# Reshaping a minibinder against DndE

The target is the bacterial DNA sulfur modification protein DndE.

Target sequence: MSIETIRLSEKAKGHLIKIKKDTKIETWNVLCRWALMLSLQEESIPPHEEIVTDSNVEMTWKVFGGEFAEIYLAMLKQRVYQDYGTINEDELYYYFKLHLHRGISYLSNKTNKIDSLIKLTR

Starting binder: MSKKKEEEIDEEELEELEEELDEEFEKADKKLQKKIFKIKPKDILEGVDPEKFEKLIKEVTDAAEKYIDKYFEKVAEALKKLKKKKK

Folding the sequences together gives this model.
């Protein structure tokens, strides 16, 4: 296991707070799992960027993945290998952060559709 | 009274959709478990055909996206329905 804890950026935390309010989903780990799946579904390689995980939202990998924590890690490793031809354990959490935060952006985009409907319907 | 009912209906509708999302996610996780269970557990990447695992991952992530989109669509439809009633 090369990832023991994960932590969100303040920007990602803000996105998830809004999503939780709009959808009544109450668990951080469910949303993070959904976010990872959305990013792994996307065929493009996530753009490299430095994500500063400066929020107070942190969880262990076991809390994040639950019963299937090892499967989520294997899915991430397979995607990294597919994209780069190798798996560097020191870089695995960096790539996880790219996918997680991209997926949270995708979830946030889906809630923008809900927000527009609320504004239009009065 | 209408404003109170609108707030109560919104919360109840969203709670029901949340429960449905949890159930749909659990179904996707069980499907993933069944597919992973068919793969030998000893060697994940180095001992397994990468193309087989890649296809499994794509199947699972496609299903997850479908269920996520379906859930968000249900939330949007419920909000539209509730707002139309308030007119």
């Amino acid at each position: 296991m090369s990832i023991e804890t994960i932590r969100l950026s303040e920007k990602a935390k803000g996105h998830l707070i809004k999503i939780k309010k709009d959808t009544k989903i109450e668990t951080w780990n469910v949303l993070c799992r959904w976010a990872l799946m959305l990013s792994l579904q996307e065929e493009s390689i996530p753009p490299h960027e430095e994500i500063v995980t400066d929020s107070n939202v942190e969880m262990t990998w076991k809390v994040f993945g639950g019963e299937f924590a090892e499967i989520y890690l294997a899915m991430l490793k397979q995607r990294v290998y597919q994209d780069y031809g190798t798996i560097n354990e020191d870089e695995l959490y960096y790539y996880f952060k790219l996918h997680l935060h991209r997926g949270i952006s995708y979830l946030s985009n889906k809630t923008n559709k809900i927000d527009s409907l609320i504004k239009l319907t009065r | 009274m209408s404003k109170k009912k609108e707030e109560e209906i919104d919360e109840e509708e969203l709670e029901e959709l949340e429960e449905e999302l949890d159930e749909e996610f659990e179904k996707a996780d069980k499907k993933l478990q069944k597919k992973i269970f068919k793969i030998k557990p000893k060697d994940i990447l180095e001992g397994v055909d990468p193309e087989k695992f890649e296809k499994l991952i794509k199947e699972v992530t496609d299903a997850a996206e479908k269920y996520i989109d379906k859930y968000f669509e249900k939330v949007a439809e419920a909000l539209k329905k509730l707002k139309k009633k308030k007119k």

Every structure and binding effect here is computed, not measured.

## Helix 1 beside the target's Trp34

Do glutamate 26 to aspartate and leucine 32 to isoleucine, at binder positions with no steady target contact, make a better or a worse binder? A better one, by prediction. Ile32 now rests against the target's Trp34, and binder Ile36 gains target Met37. Asp26 makes no lasting contact, so snugger hydrophobic packing is the likelier cause, though neither substitution is tested alone. Both carry forward in the running best, the base for each candidate until one beats it.

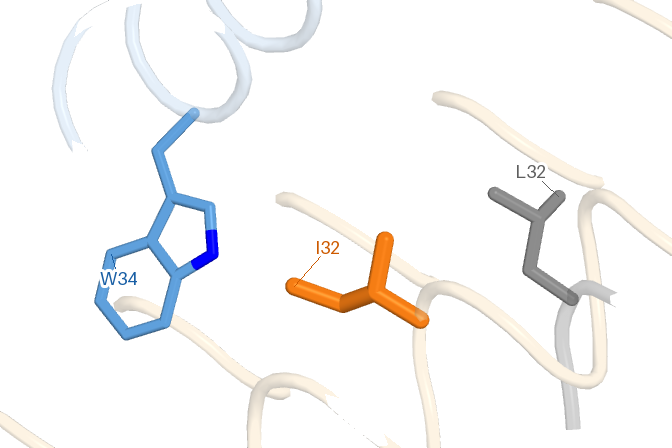
Leucine 32 to isoleucine beside target Trp34, with the old side chain gray, the new one orange and the target blue. Here and below, any dashes link polar atoms that lie close in one sampled model; a bond that most other predictions lack is treated as absent in the text.

## The loop and helix 3

Binder Ile39 touches the target's Ile71 and Met75, while binder Glu65 touches target Leu38 and hydrogen-bonds to Gln41. Do isoleucine 39 to arginine and glutamate 65 to glutamine cost affinity? Yes, predicted affinity falls. Arg39 only grazes target Phe68, and Gln65 keeps just Leu38. A charge probably suits that greasy patch poorly, and the lost hydrogen bond may matter too.

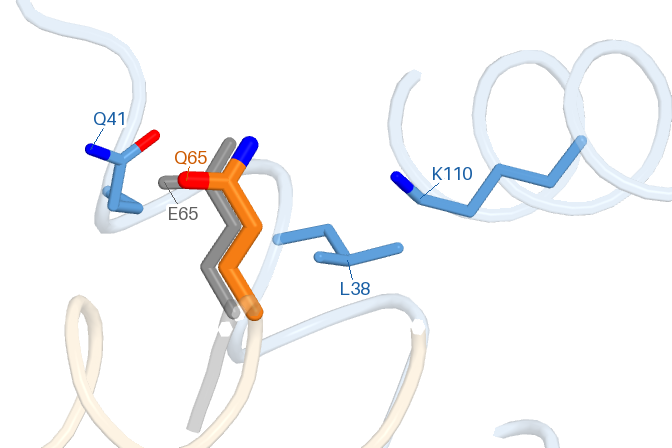
Glutamate 65 to glutamine, with target Leu38, Gln41 and Lys110.

Binder Glu54 hydrogen-bonds to target Gln82, and binder Phe72 nestles among the target's Thr23, Leu107, Lys110, Thr111 and Ile114. Do glutamate 54 to glutamine and phenylalanine 72 to isoleucine hurt binding? Yes, predicted binding suffers badly. No reliable pose emerges; perhaps isoleucine cannot fill the ring's space.

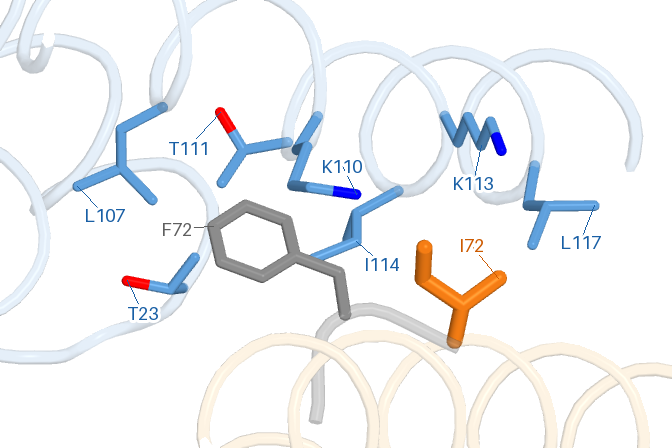
Phenylalanine 72 to isoleucine, with target Thr23, Leu107 and Ile114.

Is the binder better or worse with phenylalanine 72 to arginine, in that same pocket, plus lysine 80 to arginine, where the lysine touches target Leu117? Far worse, the prediction says. The binder cannot be placed with confidence, plausibly because the pocket resists burying a charge.

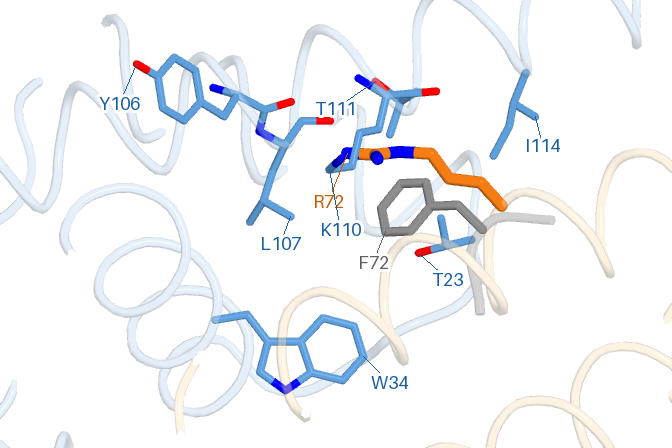
Phenylalanine 72 to arginine, overlaid on the earlier pose near target Leu107, Lys110 and Ile114.

## Aromatic rings near the target's Ile25 and Trp34

Binder Phe25 covers target Ile25, Val30 and Trp34, while binder Val60 brushes target Met37 and Met75. Does a candidate with phenylalanine 25 to leucine and valine 60 to leucine lose affinity? Yes, the computed loss is large. Leu25 no longer reaches Val30, Leu60 merely skims Met37, and packing thins elsewhere. The ring's breadth may help seat the binder.

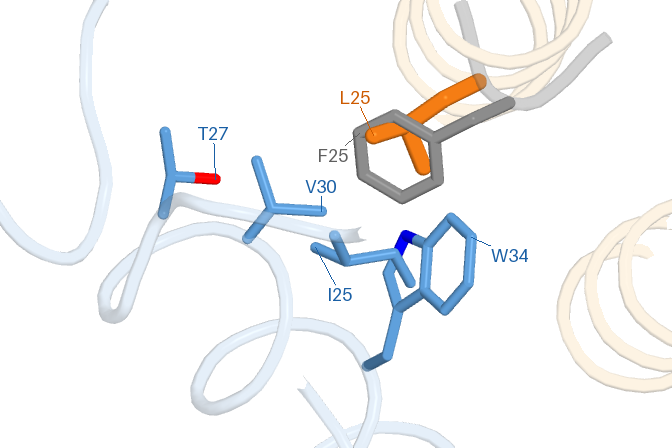
Phenylalanine 25 to leucine, with target Ile25, Val30 and Trp34.

Binder Tyr71 lies against target Thr23, Ile25 and Trp34, hydrogen-bonding to Thr23's backbone. Does tyrosine 71 to leucine hurt, paired with phenylalanine 25 to tyrosine on the same patch? Yes, modelled binding weakens. Tyr25 keeps the ring's contacts and adds a hydrogen bond to target Thr27, but Leu71 retains only Trp34, making it the likelier culprit.

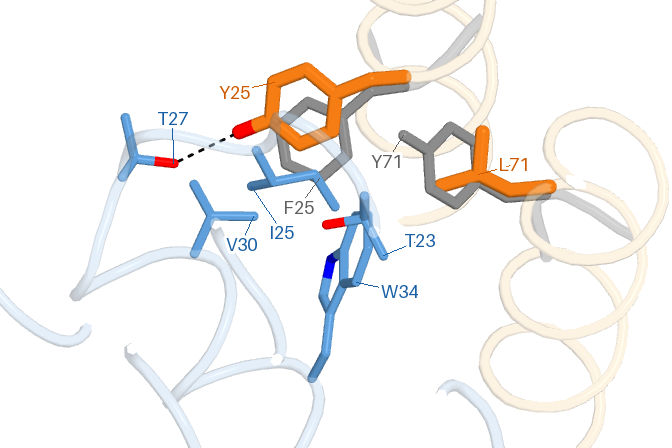
Phenylalanine 25 to tyrosine and tyrosine 71 to leucine, with target Thr23, Thr27 and Trp34.

What about tyrosine 71 to glutamine, alongside phenylalanine 37 to tyrosine, whose original ring touches target Phe68: better or worse? Much worse, as modelled. Tyr37 still meets Phe68, but Gln71 holds nothing steadily. A flexible polar side chain seems a poor replacement for a ring on this largely nonpolar surface.

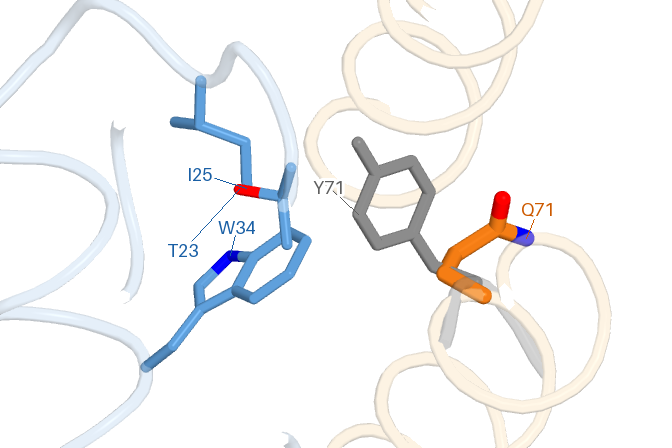
Tyrosine 71 to glutamine, with target Thr23, Ile25 and Trp34.

## Helix 3's charged residues and their neighbors

Is affinity lost with glutamate 65 to aspartate, at the contact with target Leu38 and Gln41, and phenylalanine 72 to glycine, in the pocket by target Leu107? Yes, predicted affinity drops steeply, leaving no trustworthy pose. Glycine presumably empties the pocket and loosens the helix, while aspartate shortens the reach toward Gln41.

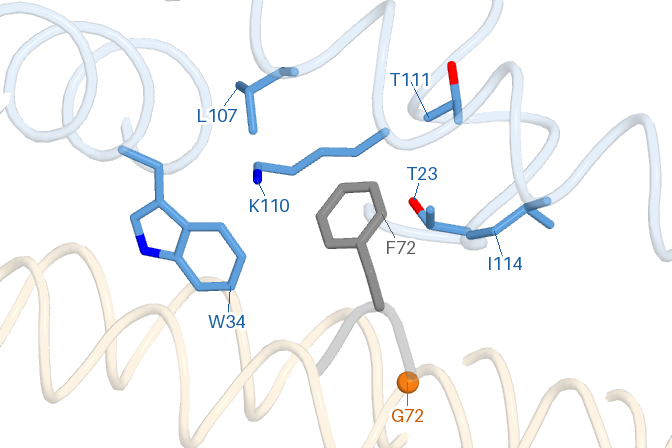
Phenylalanine 72 to glycine, overlaid on the earlier pose near target Thr23, Leu107 and Ile114.

Binder Asp69 forms a salt bridge with target Lys110, and binder Glu54 bonds to target Gln82. Do glutamate 54 to arginine and aspartate 69 to phenylalanine harm binding? Yes, severely, by prediction. Arg54 hardly meets Gln82, and Phe69 leans on Lys110 without pairing its charge. New contacts elsewhere apparently cannot replace those polar links.

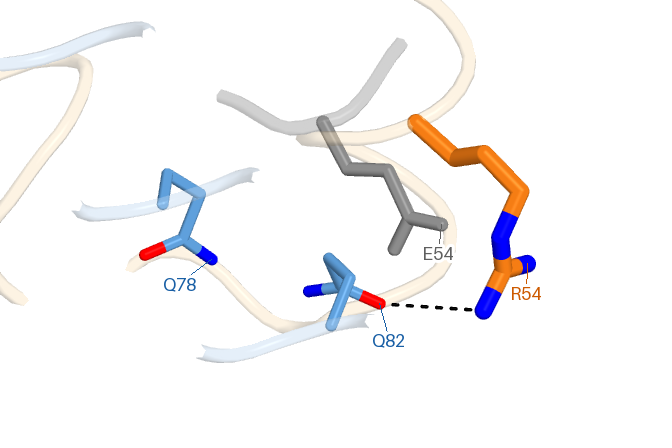
Glutamate 54 to arginine, with target Gln78 and Gln82.

Binder Ile36 sits among the target's Met37, Phe68, Ile71 and Tyr72. Does isoleucine 36 to lysine, with glutamate 65 to aspartate beside target Gln41, improve or worsen the design? The predicted result is far worse. Without a dependable pose the cause is uncertain, but lysine's charge probably fits that hydrophobic cluster badly.

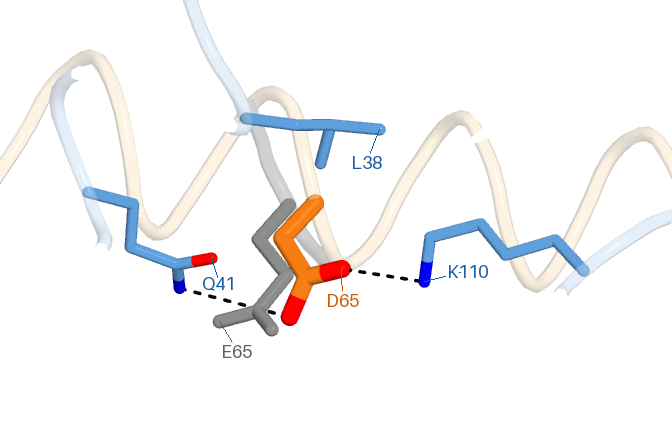
Glutamate 65 to aspartate, with target Leu38, Gln41 and Lys110.

Binder Glu18 pairs its charge with target Lys24. Do glutamate 18 to isoleucine and glutamate 65 to asparagine, again beside target Gln41, reduce affinity? Yes, expected affinity declines. Ile18 finds no steady partner and Asn65 touches only target Leu38, suggesting that glutamate's length and charge matter at one or both sites.

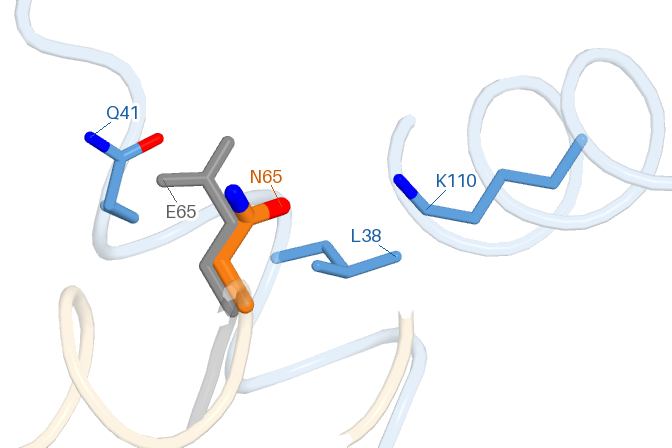
Glutamate 65 to asparagine, with target Leu38, Gln41 and Lys110.

## The C-terminal stretch of helix 3

Does it hurt to change phenylalanine 72 to histidine, in the pocket by target Leu107, and lysine 80 to glycine, against target Leu117? Yes, computed binding suffers greatly. The pose shifts: His72 hydrogen-bonds to target Lys110's backbone and packs only against Ile114, while Gly80 loses contact. A smaller, more polar ring may anchor the helix less well.

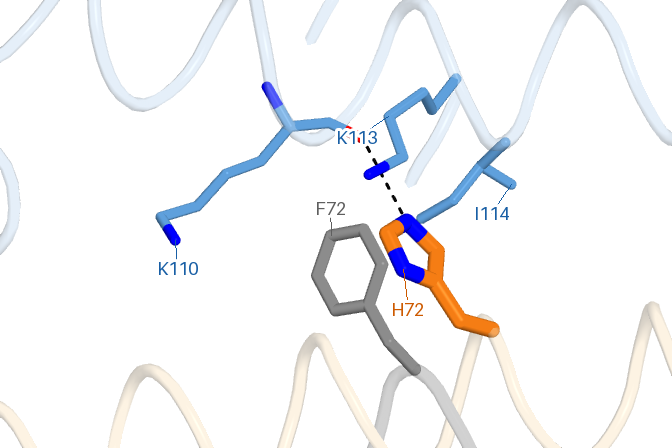
Phenylalanine 72 to histidine near target Lys110 and Ile114, with the old binder overlaid on the new pose.

Binder Lys83 touches target Thr121. Is the design better or worse with lysine 83 to glycine and isoleucine 39 to glutamate, at the loop's contact with target Ile71 and Met75? Worse, in the prediction. Neither new residue keeps a steady contact, probably because glycine has no side chain and glutamate prefers water.

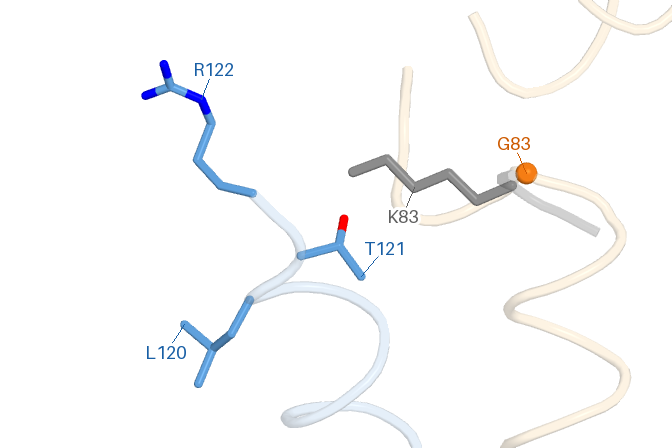
Lysine 83 to glycine, with target Leu120, Thr121 and Arg122.

## Around the target's Arg33, Ile71 and Ala74

Binder Asp29 forms a salt bridge with target Arg33 and a hydrogen bond with Trp34; binder Phe53 touches target Ala74 and Gln78. Do aspartate 29 to valine and phenylalanine 53 to methionine lower affinity? Yes, modelled affinity falls. Val29 trades its polar bonds for contact with target Phe68, seemingly a poor exchange, and Met53 keeps only Gln78.

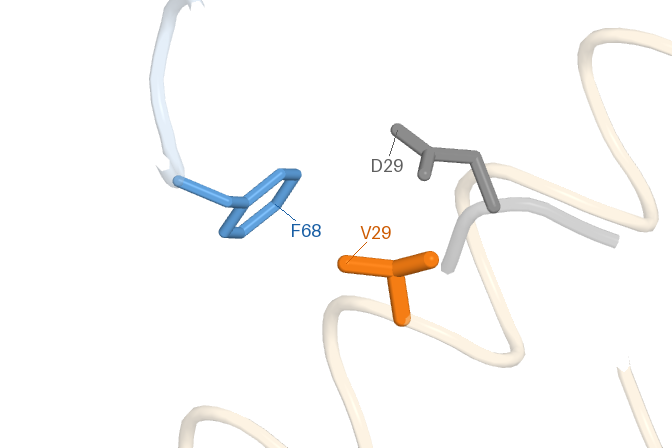
Aspartate 29 to valine near target Phe68, with the old binder overlaid on the new pose.

Is there harm in isoleucine 39 to leucine, against target Ile71 and Met75, plus phenylalanine 72 to tyrosine, against target Leu107 and its neighbors? Yes, predicted binding is far poorer, and no convincing pose appears. The pocket may lack room for a hydroxyl, though the loop's altered branching could contribute.

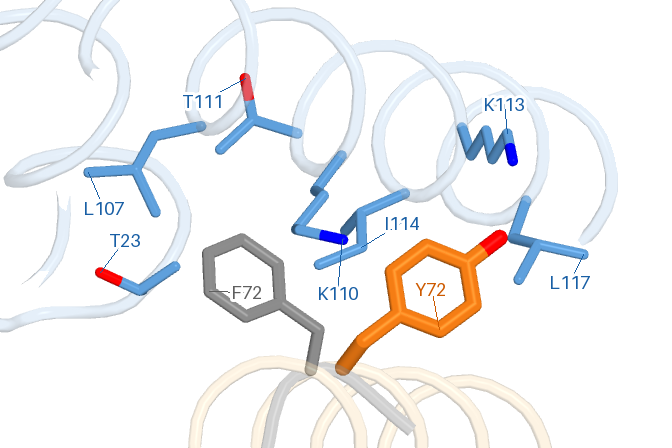
Phenylalanine 72 to tyrosine, overlaid on the earlier pose near target Leu107, Thr111 and Ile114.

Binder Lys58 forms a salt bridge with target Glu43. Do lysine 58 to arginine and isoleucine 39 to glutamine, at that same loop contact, give a better or a worse binder? A worse one, as computed. Arg58 preserves the bridge, whereas Gln39 lets go of the target, which points to lost hydrophobic packing.

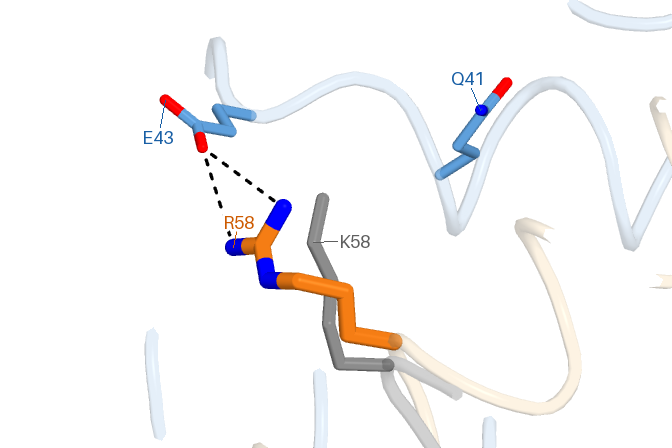
Lysine 58 to arginine, with target Gln41 and Glu43.

## Helix 3 near the target's Thr23 and Ile114

Binder Phe37 touches target Phe68, and binder Val75 touches target Ile114. Do phenylalanine 37 to leucine and valine 75 to lysine sacrifice affinity? No, predicted affinity stays about the same, and the running best stands. Both replacements keep their partners, although binder Tyr71 and Phe72 lose target Thr23. Lysine's hydrocarbon stem may stand in for valine.

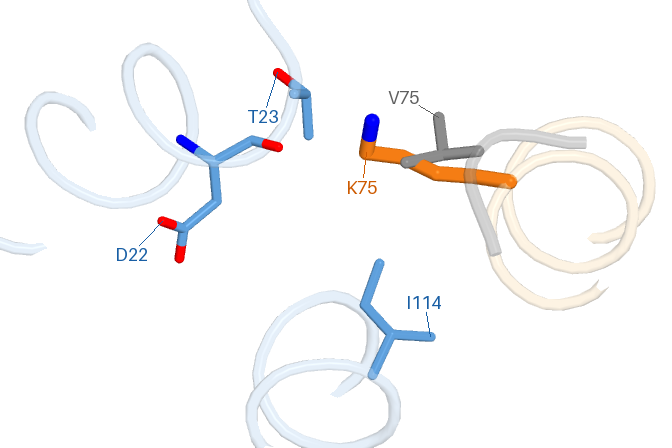
Valine 75 to lysine, with target Asp22, Thr23 and Ile114.

Binder Tyr71 bonds to target Thr23's backbone and touches Ile25 and Trp34; binder Lys80 meets target Leu117. Do tyrosine 71 to phenylalanine and lysine 80 to isoleucine hurt binding? No, they are predicted to help, and both join the running best. Phe71 keeps the ring's packing without the hydrogen bond, and Ile80 meets target Thr121 instead. Binder Val75, Ala76 and Lys83 gain target Thr23, Ile114 and Ile118 respectively, while binder Phe72 loses target Thr111. Helix 3 may sit more snugly, through either substitution or both.

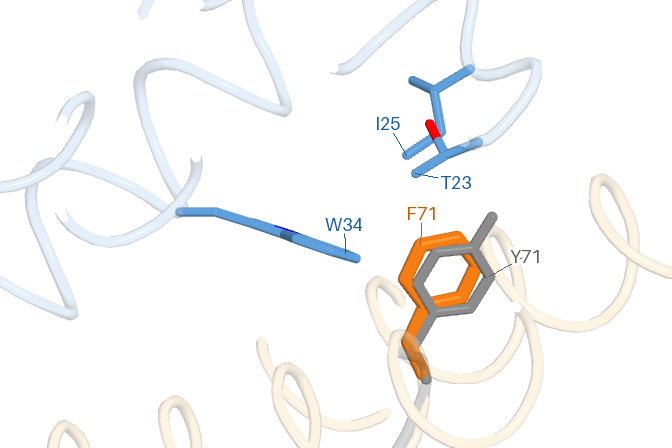
Tyrosine 71 to phenylalanine, with target Thr23, Ile25 and Trp34.

## The whole interface

The best design overall carries Asp26, Ile32, Phe71 and Ile80. It is predicted to be far better than the start, with a confidently modelled interface.

Final binder: MSKKKEEEIDEEELEELEEELDEEFDKADKKIQKKIFKIKPKDILEGVDPEKFEKLIKEVTDAAEKYIDKFFEKVAEALIKLKKKKK

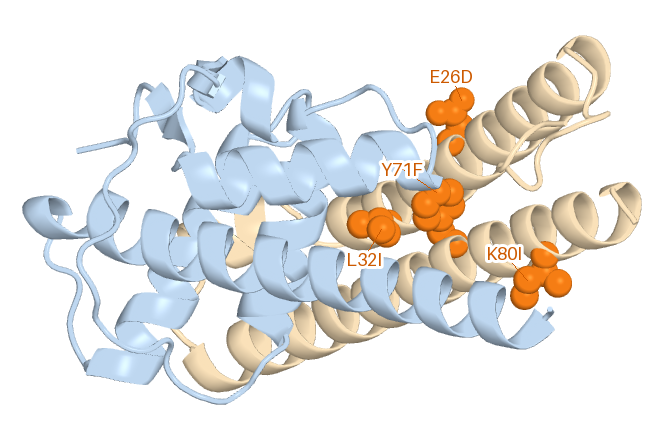
The final complex, with the target pale blue, the binder pale orange and side chains changed from the start as orange spheres.

What does DndE want from a binder? Since substitutions come in pairs, lessons about single positions are inferences. The predictions favor a hydrophobic face built around phenylalanine at binder position 72, where every candidate with a replacement fares far worse. They also favor aromatic rings at 25 and 71 over the target's Ile25 and Trp34, with no hydroxyl needed at 71, and isoleucines at 32, 36, 39 and 80. Positions 37 and 75 look more tolerant.

Around that face, the predictions favor keeping the binder's polar partners: Glu18 for target Lys24, Asp29 for target Arg33, Glu54 for target Gln82, Glu65 for target Gln41 and Asp69 for target Lys110. They argue against shortening or neutralizing those acids, putting polar or charged side chains at 36 or 39, and introducing glycine along the contact face of helix 3.